# Nanobody mutations against chaperone NapD

The target is chaperone NapD from Sutterella, possibly a single domain of it: MNYSSVVITLAAGAESRALKALSALEGLEVHHVDEASRRVVAVIEAETTGLEADVFERIRRTEGVIDVSLHAHYFEDEAATE

The starting nanobody, numbered sequentially along its chain, is: QVQLQESGGGLVQAGGSLRLSCAVSGSTLGVLSYDWYRQAPGKQRELVASLFIGLPPSYADSVKGRFTITRDNAKNTVYLQMNSLKPEDTAVYYCHALKIRFGRGPGAGDYWGQGTQVTVSS

The two are predicted to dock like this:
């Protein structure tokens, strides 16, 4: 299992619709919404890096999303020490 | 696992200042935010300040302009500088981290310190 933490920027006026769509995306969990800056902190979880890239692209293509920034990537092996 | 330990609380007169520290130990892998919460007697725990990855610091309206959250990566410590303190700021202050749970169910989990008492006298 692979994990990526991302910051997603939403277009003004599309926040509610975009958040609804993002919450329905498989492999993506929204953890924080900053209303003032219209940015969302979320985690991509997928079995392979190819599947992670697919989720990342689906986020980018979501109506109302203007940017997706990758902050960190983690392999399941790193998580085993937790 | 991440562990959080607060310090720096105490008794202070209104108008005074305190700096709270949160010593972070253990694994910080997958931390999404460090936050300060507070809880006054008979009230719900409330968010005071947040420091999320990729975002500027944010604050509750009641503390904006008076409180500042910072992180010192070299010391692995999160601070809350509290200025112009009021009796209404009296509470137990908790350090909190939001961190990826890596294979332990949904996304991220909450990690809490034990709290430090701040008492502001009039």
């Amino acid at each position: 299992m692979n994990y990526s933490s991302v910051v997603i920027t939403l277009a003004a006026g599309a926040e509610s619709r975009a958040l609804k769509a993002l919450s329905a995306l498989e492999g993506l969990e929204v953890h924080h919404v900053d209303e003032a800056s219209r940015r969302v902190v979320a985690v991509i979880e997928a079995e392979t890096t190819g599947l992670e890239a697919d989720v990342f692209e689906r986020i980018r293509r979501t109506e109302g999303v203007i940017d997706v920034s990758l902050h960190a990537h983690y392999f399941e092996d790193e998580a085993a020490t937790e | 696992q991440v562990q959080l330990q607060e310090s720096g609380g105490g008794l202070v007169q209104a108008g005074g200042s305190l700096r709270l520290s949160c010593a972070v130990s253990g694994s910080t892998l997958g931390v999404l935010s460090y936050d300060w919460y507070r809880q006054a007697p008979g009230k719900q725990r409330e968010l005071v300040a947040s420091l999320f990855i990729g975002l500027p610091p944010s604050y509750a309206d009641s503390v904006k302009g008076r409180f500042t959250i910072t992180r010192d990566n070299a010391k692995n410590t999160v601070y809350l500088q509290m200025n112009s303190l009021k009796p209404e700021d009296t509470a137990v202050y908790y350090c909190h981290a939001l961190k990826i749970r890596f294979g332990r169910g949904p996304g991220a989990g909450d990690y809490w310190g034990q709290g430090t008492q701040v008492t502001v006298s009039s």

All structures and binding outcomes here come from computation, not measurement.

## 1. G103S and G107P

What happens when two CDR3 glycines become serine and proline? Both make backbone hydrogen bonds, G103 with target Y3 and G107 with target E29.

Predicted affinity is lower. Both bonds disappear, and binder I53 loses its contact with target V41. Proline restricts the backbone and has no amide hydrogen to donate, which may matter, but neither mutation is tested alone.

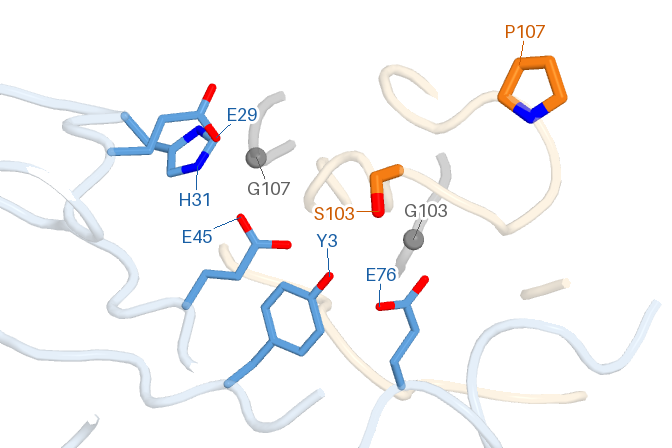
G103S and G107P near target Y3, E29, H31, E45 and E76, with old side chains gray, new ones orange and target residues blue. Each close-up shows one of several predicted models, with close polar atoms joined by dashes; the description keeps to bonds found in a majority of the models.

## 2. F52R

Can arginine stand in for F52, the CDR2 residue resting against target H32 and V41?

The mutant is a poorer predicted binder. R52 still reaches H32 but no longer V41, suggesting that a flexible, charged side chain covers this nonpolar spot less well than a phenyl ring.

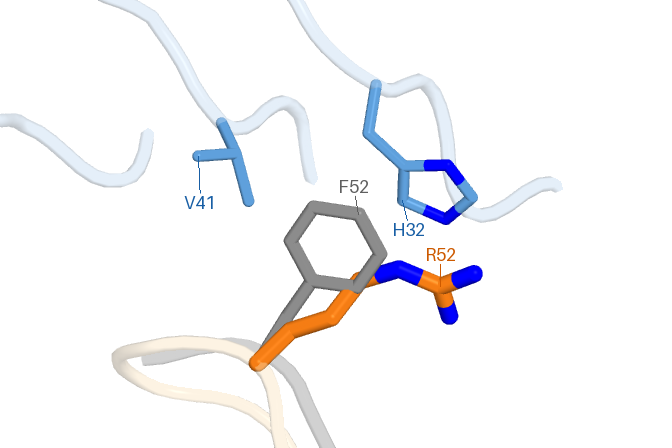
F52R beside target H32 and V41.

## 3. L29N

In CDR1, L29 lies against target Y74 and E78. What does a polar asparagine do here?

It is expected to enhance affinity, and L29N joins the parent sequence. N29 keeps the Y74 contact and gives up E78. The contacts do not explain the gain, although a polar group may be more comfortable than leucine near an acidic residue.

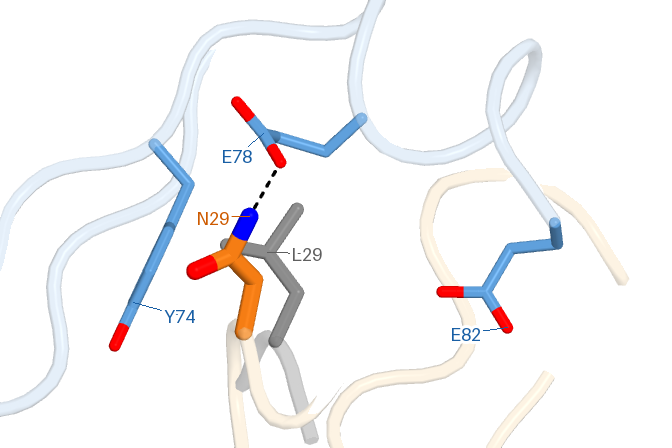
L29N with target Y74, E78 and E82.

## 4. G103F

How does phenylalanine fare in place of CDR3 G103, whose backbone hydrogen-bonds to target Y3?

The predicted effect is negative. F103 only grazes target Y3, A79, A80 and E82, and the backbone bond to Y3 now comes from binder F102. The loop seems to adjust without finding a snug place for the ring.

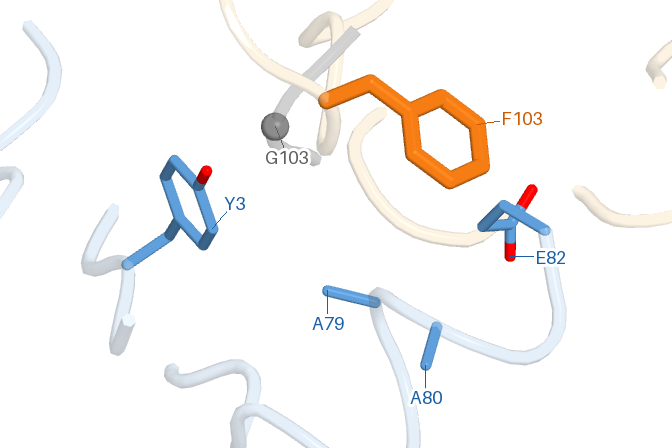
G103F with target Y3, A79, A80 and E82.

## 5. I53Q

CDR2 I53 sits against target V41 and H71. What follows from exchanging it for glutamine?

Predicted affinity is much lower. Q53 makes only glancing contact with target S5, V7, V41 and H71. This valine-rich strand surface probably suits a branched hydrocarbon better than an amide, which must shed water to lie against it.

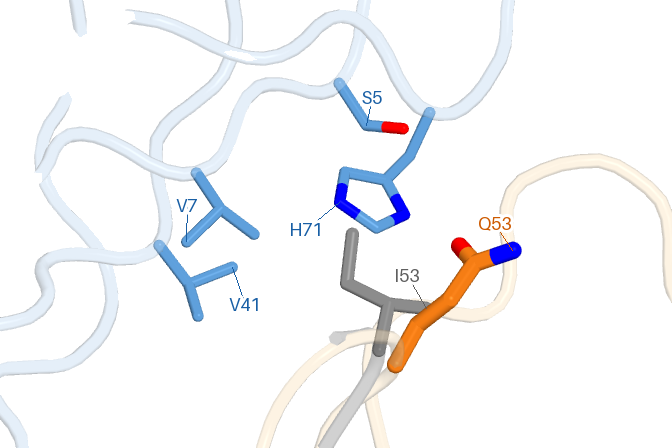
I53Q with target S5, V7, V41 and H71.

## 6. I100R and F102W

What if CDR3 takes arginine at 100 and tryptophan at 102? I100 contacts target Y3, V43 and Y74, while F102 contacts target Y3, Y74 and A79.

The pair is predicted to be highly damaging. No reliable binding pose emerges, so new contacts cannot be described. A charge in this nonpolar cluster, a larger ring, or both could be responsible.

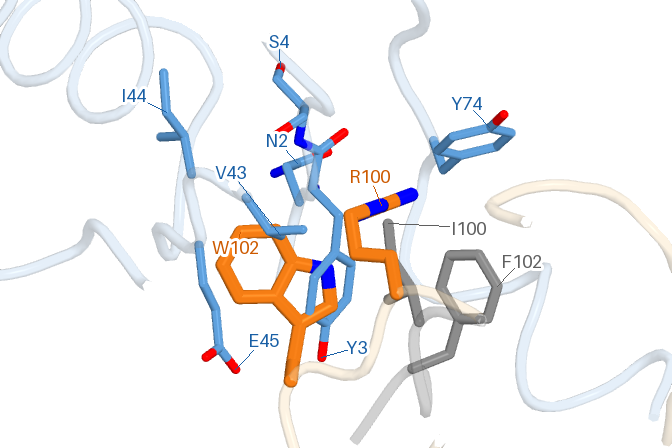
I100R and F102W overlaid on the parent's pose, near target Y3, V43, E45 and Y74.

## 7. G30S

G30 in CDR1 forms a backbone hydrogen bond with target Y74. How does adding a small serine side chain affect the design?

The mutation is expected to reduce affinity sharply. S30 leans against Y74, and the backbone bond passes to binder N29. That modest rearrangement hardly explains so large a loss; the loop may need a backbone shape that glycine adopts most easily.

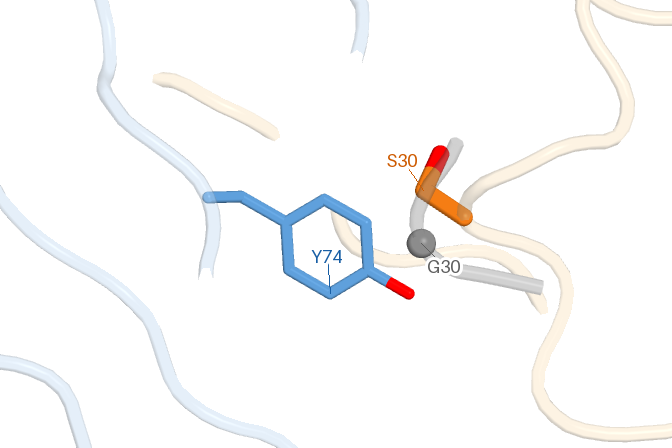
G30S beside target Y74.

## 8. L55W

What does tryptophan do in place of CDR2 L55, which nestles against target D34, R39 and V41?

This mutant is a far poorer predicted binder. W55 keeps those partners and adds target V7 and H32, while binder G107 and A108 gain backbone bonds to target E45 and H31. However, binder L32 loses target H31 and V43, and binder I53 loses target V41. The large ring apparently gains its contacts at the expense of its neighbors' fit.

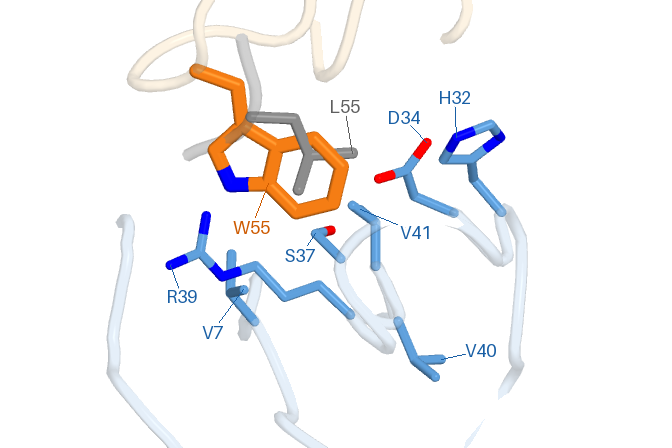
L55W among target V7, H32, D34, R39 and V41.

## 9. P56E and G107Y

CDR2 P56 has no lasting contact with the target, and CDR3 G107 makes a backbone bond to target E29. What comes of glutamate at 56 together with tyrosine at 107?

The combination is predicted to be advantageous, and both mutations enter the parent sequence. E56 likewise has no stable partner. Y107 retains the backbone bond and spreads over target G27, L28, E29, V43 and E45. This added coverage is a plausible cause, though a contribution from E56 cannot be excluded.

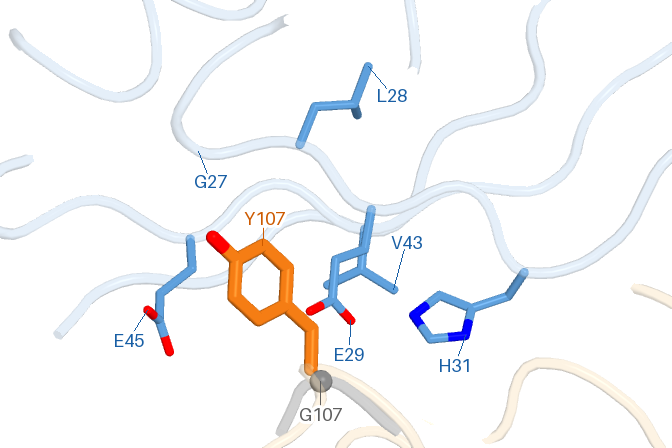
G107Y with target G27, L28, E29, H31, V43 and E45.

## 10. G54E

G54 in CDR2 just brushes target V7 and R39. What happens when it becomes glutamate?

Predicted affinity is higher, so G54E is carried forward. E54 lies against target V7 and H71, hydrogen-bonds to H71, and makes a backbone hydrogen bond with R39. Glutamate probably suits the site because its methylene groups can cover nonpolar surface while its carboxylate finds a polar partner.

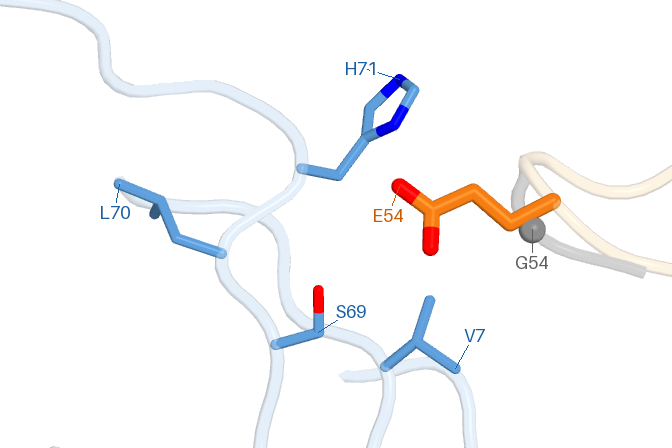
G54E with target V7, S69, L70 and H71.

## 11. G103R

What is the effect of arginine at CDR3 position 103, where glycine makes a backbone bond to target Y3?

The mutation is predicted to be tolerated, with essentially no change, and the parent sequence keeps glycine. R103 preserves the bond. Elsewhere, binder L98 gains contact with target H31 and binder I53 loses target V7. Since the serine and phenylalanine mutants both lost the bond at 103, keeping it may matter more than side-chain size.

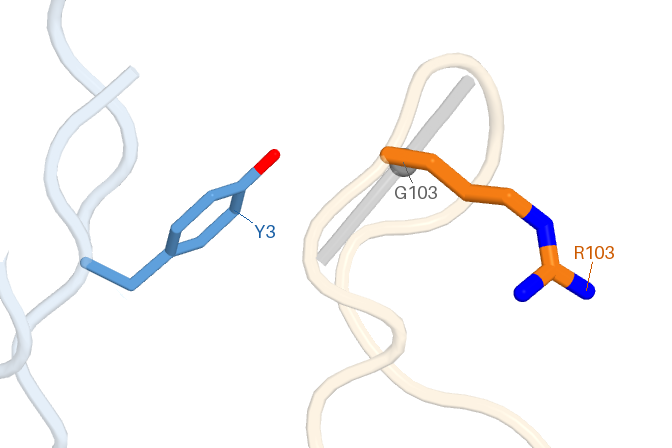
G103R beside target Y3.

## 12. F52S

How does the design respond when CDR2 F52, lying on target H32 and V41, shrinks to serine?

The predicted effect is strongly negative. S52 scarcely reaches either residue, and new contacts from binder L98 and A108 to target H31 do not compensate. As with arginine, the likely cost is the loss of the ring's nonpolar coverage.

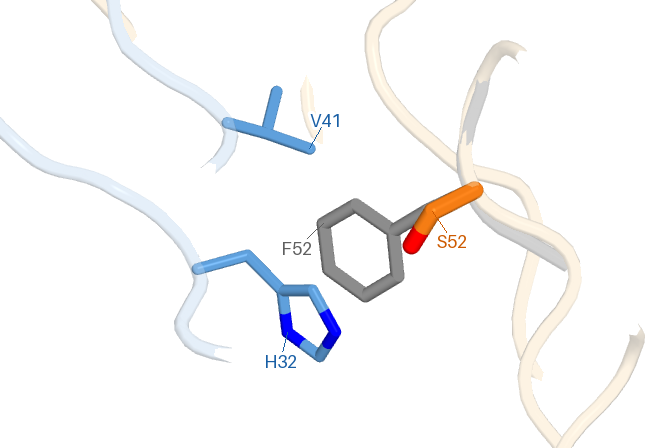
F52S beside target H32 and V41.

## 13. L55Q

Glutamine is close to leucine in size, but polar. Can it replace CDR2 L55 against target D34, R39 and V41?

L55Q is expected to reduce affinity greatly, and the mutant has no dependable modelled pose. Taken with the tryptophan result, this suggests that position 55 needs both moderate size and nonpolar character, even with charged target residues nearby.

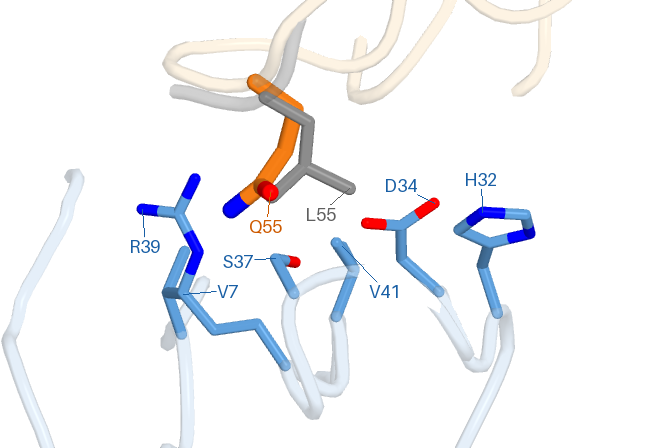
L55Q overlaid on the parent's pose, near target V7, H32, D34, R39 and V41.

## 14. P106I

P106 in CDR3 has only a faint contact with target E29. Does changing it to isoleucine matter?

The mutant's predicted affinity is lower. I106 touches E29 just as lightly, so the contacts offer no explanation. Proline may help by holding the loop in shape next to binder Y107.

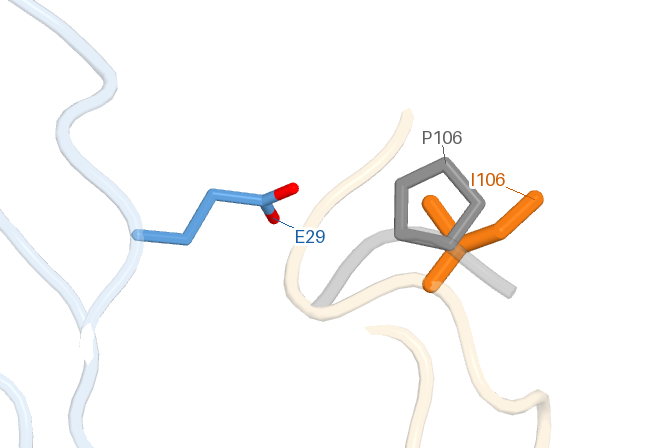
P106I beside target E29.

## 15. I100M and F102V

What if CDR3 positions 100 and 102 become methionine and valine, both still nonpolar? I100 contacts target Y3, V43 and Y74, and F102 now contacts target Y3, Y74, A79 and E82.

Together they are predicted to be very damaging. M100 keeps the isoleucine's partners and adds target S4 and S5. V102 touches target Y3, E76 and A79 but loses Y74 and E82, and binder G103 loses its bond to Y3. Shape seems to matter as well as hydrophobicity, though the two mutations' effects cannot be separated.

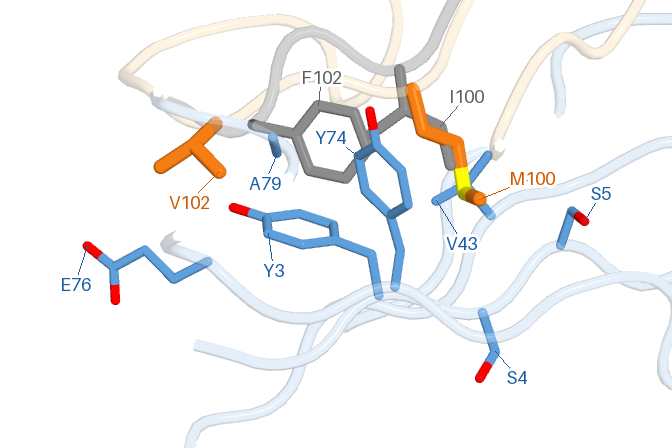
I100M and F102V with target Y3, S4, S5, V43, Y74, E76 and A79.

## 16. L32E

Binder L32 in CDR1 rests on target H31, V41 and V43. How does glutamate behave there?

Predicted affinity is far lower, and the pose shifts. E32 hydrogen-bonds to target S5 and H71 and contacts V41, while binder F52 picks up target V7, D34 and R39. CDR1 loses its links from S27 to target E82 and from N29 and G30 to target Y74. The carboxylate appears to reach polar partners only by moving the binder out of its earlier fit.

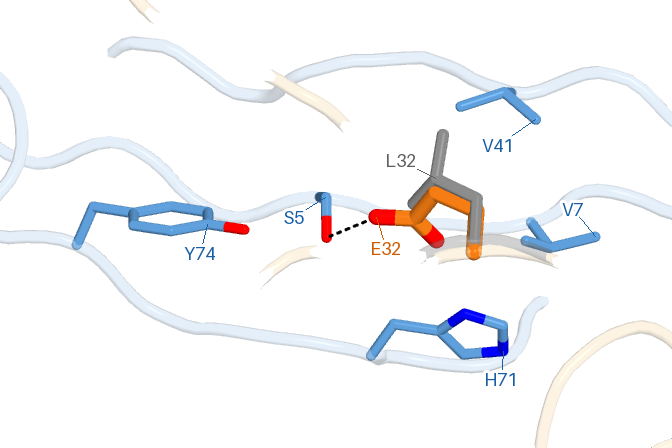
L32E with the parent overlaid on the new pose, near target S5, V7, V41, H71 and Y74.

## 17. F52N and A108Q

CDR2 F52 covers target H32 and V41, and CDR3 A108 touches target H31. What results from asparagine at 52 and glutamine at 108?

The double mutant is a much poorer predicted binder. N52 retains only H32, and Q108 merely skims target E29 and H31. Binder L98 gains target H31, but I53 loses target V7 and Y107 loses target G27 and L28. Losing V41 at position 52 echoes the earlier replacements there, although A108Q may share the blame.

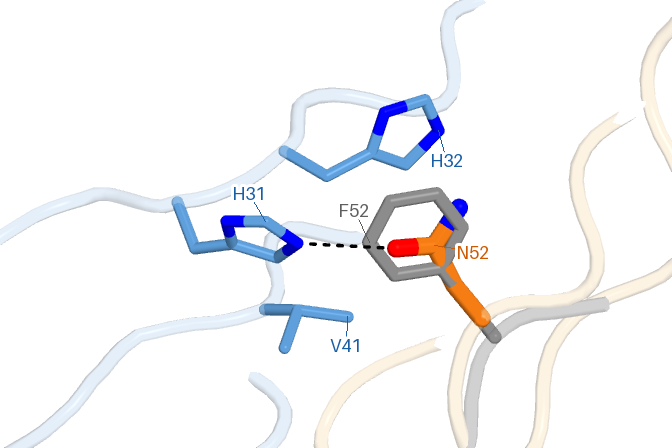
F52N beside target H31, H32 and V41.

## The resulting design

The best design is mutant 10, which carries L29N, G54E, P56E and G107Y. It is a far better predicted binder than the starting nanobody, and its interface is modelled with confidence.

Its sequence is: QVQLQESGGGLVQAGGSLRLSCAVSGSTNGVLSYDWYRQAPGKQRELVASLFIELEPSYADSVKGRFTITRDNAKNTVYLQMNSLKPEDTAVYYCHALKIRFGRGPYAGDYWGQGTQVTVSS

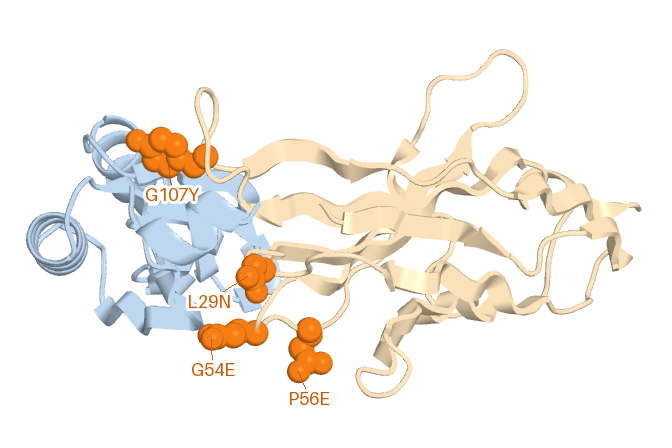
The whole final complex, with the target pale blue, the binder pale orange and side chains that differ from the start as orange spheres.

## What NapD wants from a binder

The predictions favor close-fitting nonpolar side chains over the target's strands. Binder L32, F52, I53 and L55 surround target V41 and call for an aromatic ring at 52 and medium-sized aliphatic residues at the others. Binder I100 and F102 meet target Y3 and Y74, and neither replacement pair matches them.

Around this core, the predictions favor asparagine at binder position 29 beside target Y74, glutamate at 54 bonding to target H71, and tyrosine at 107 over target G27 to E29, tested only alongside E56. They also favor keeping binder G30, P106 and the backbone bonds from 103 and 107 to target Y3 and E29. Binder S27 and K99 pair with target E82, but their importance is untested.

The changes to avoid, by these predictions, are polar or charged residues at binder positions 32, 52, 53 and 55, extra bulk at 55, and new contacts that come at the cost of the existing fit.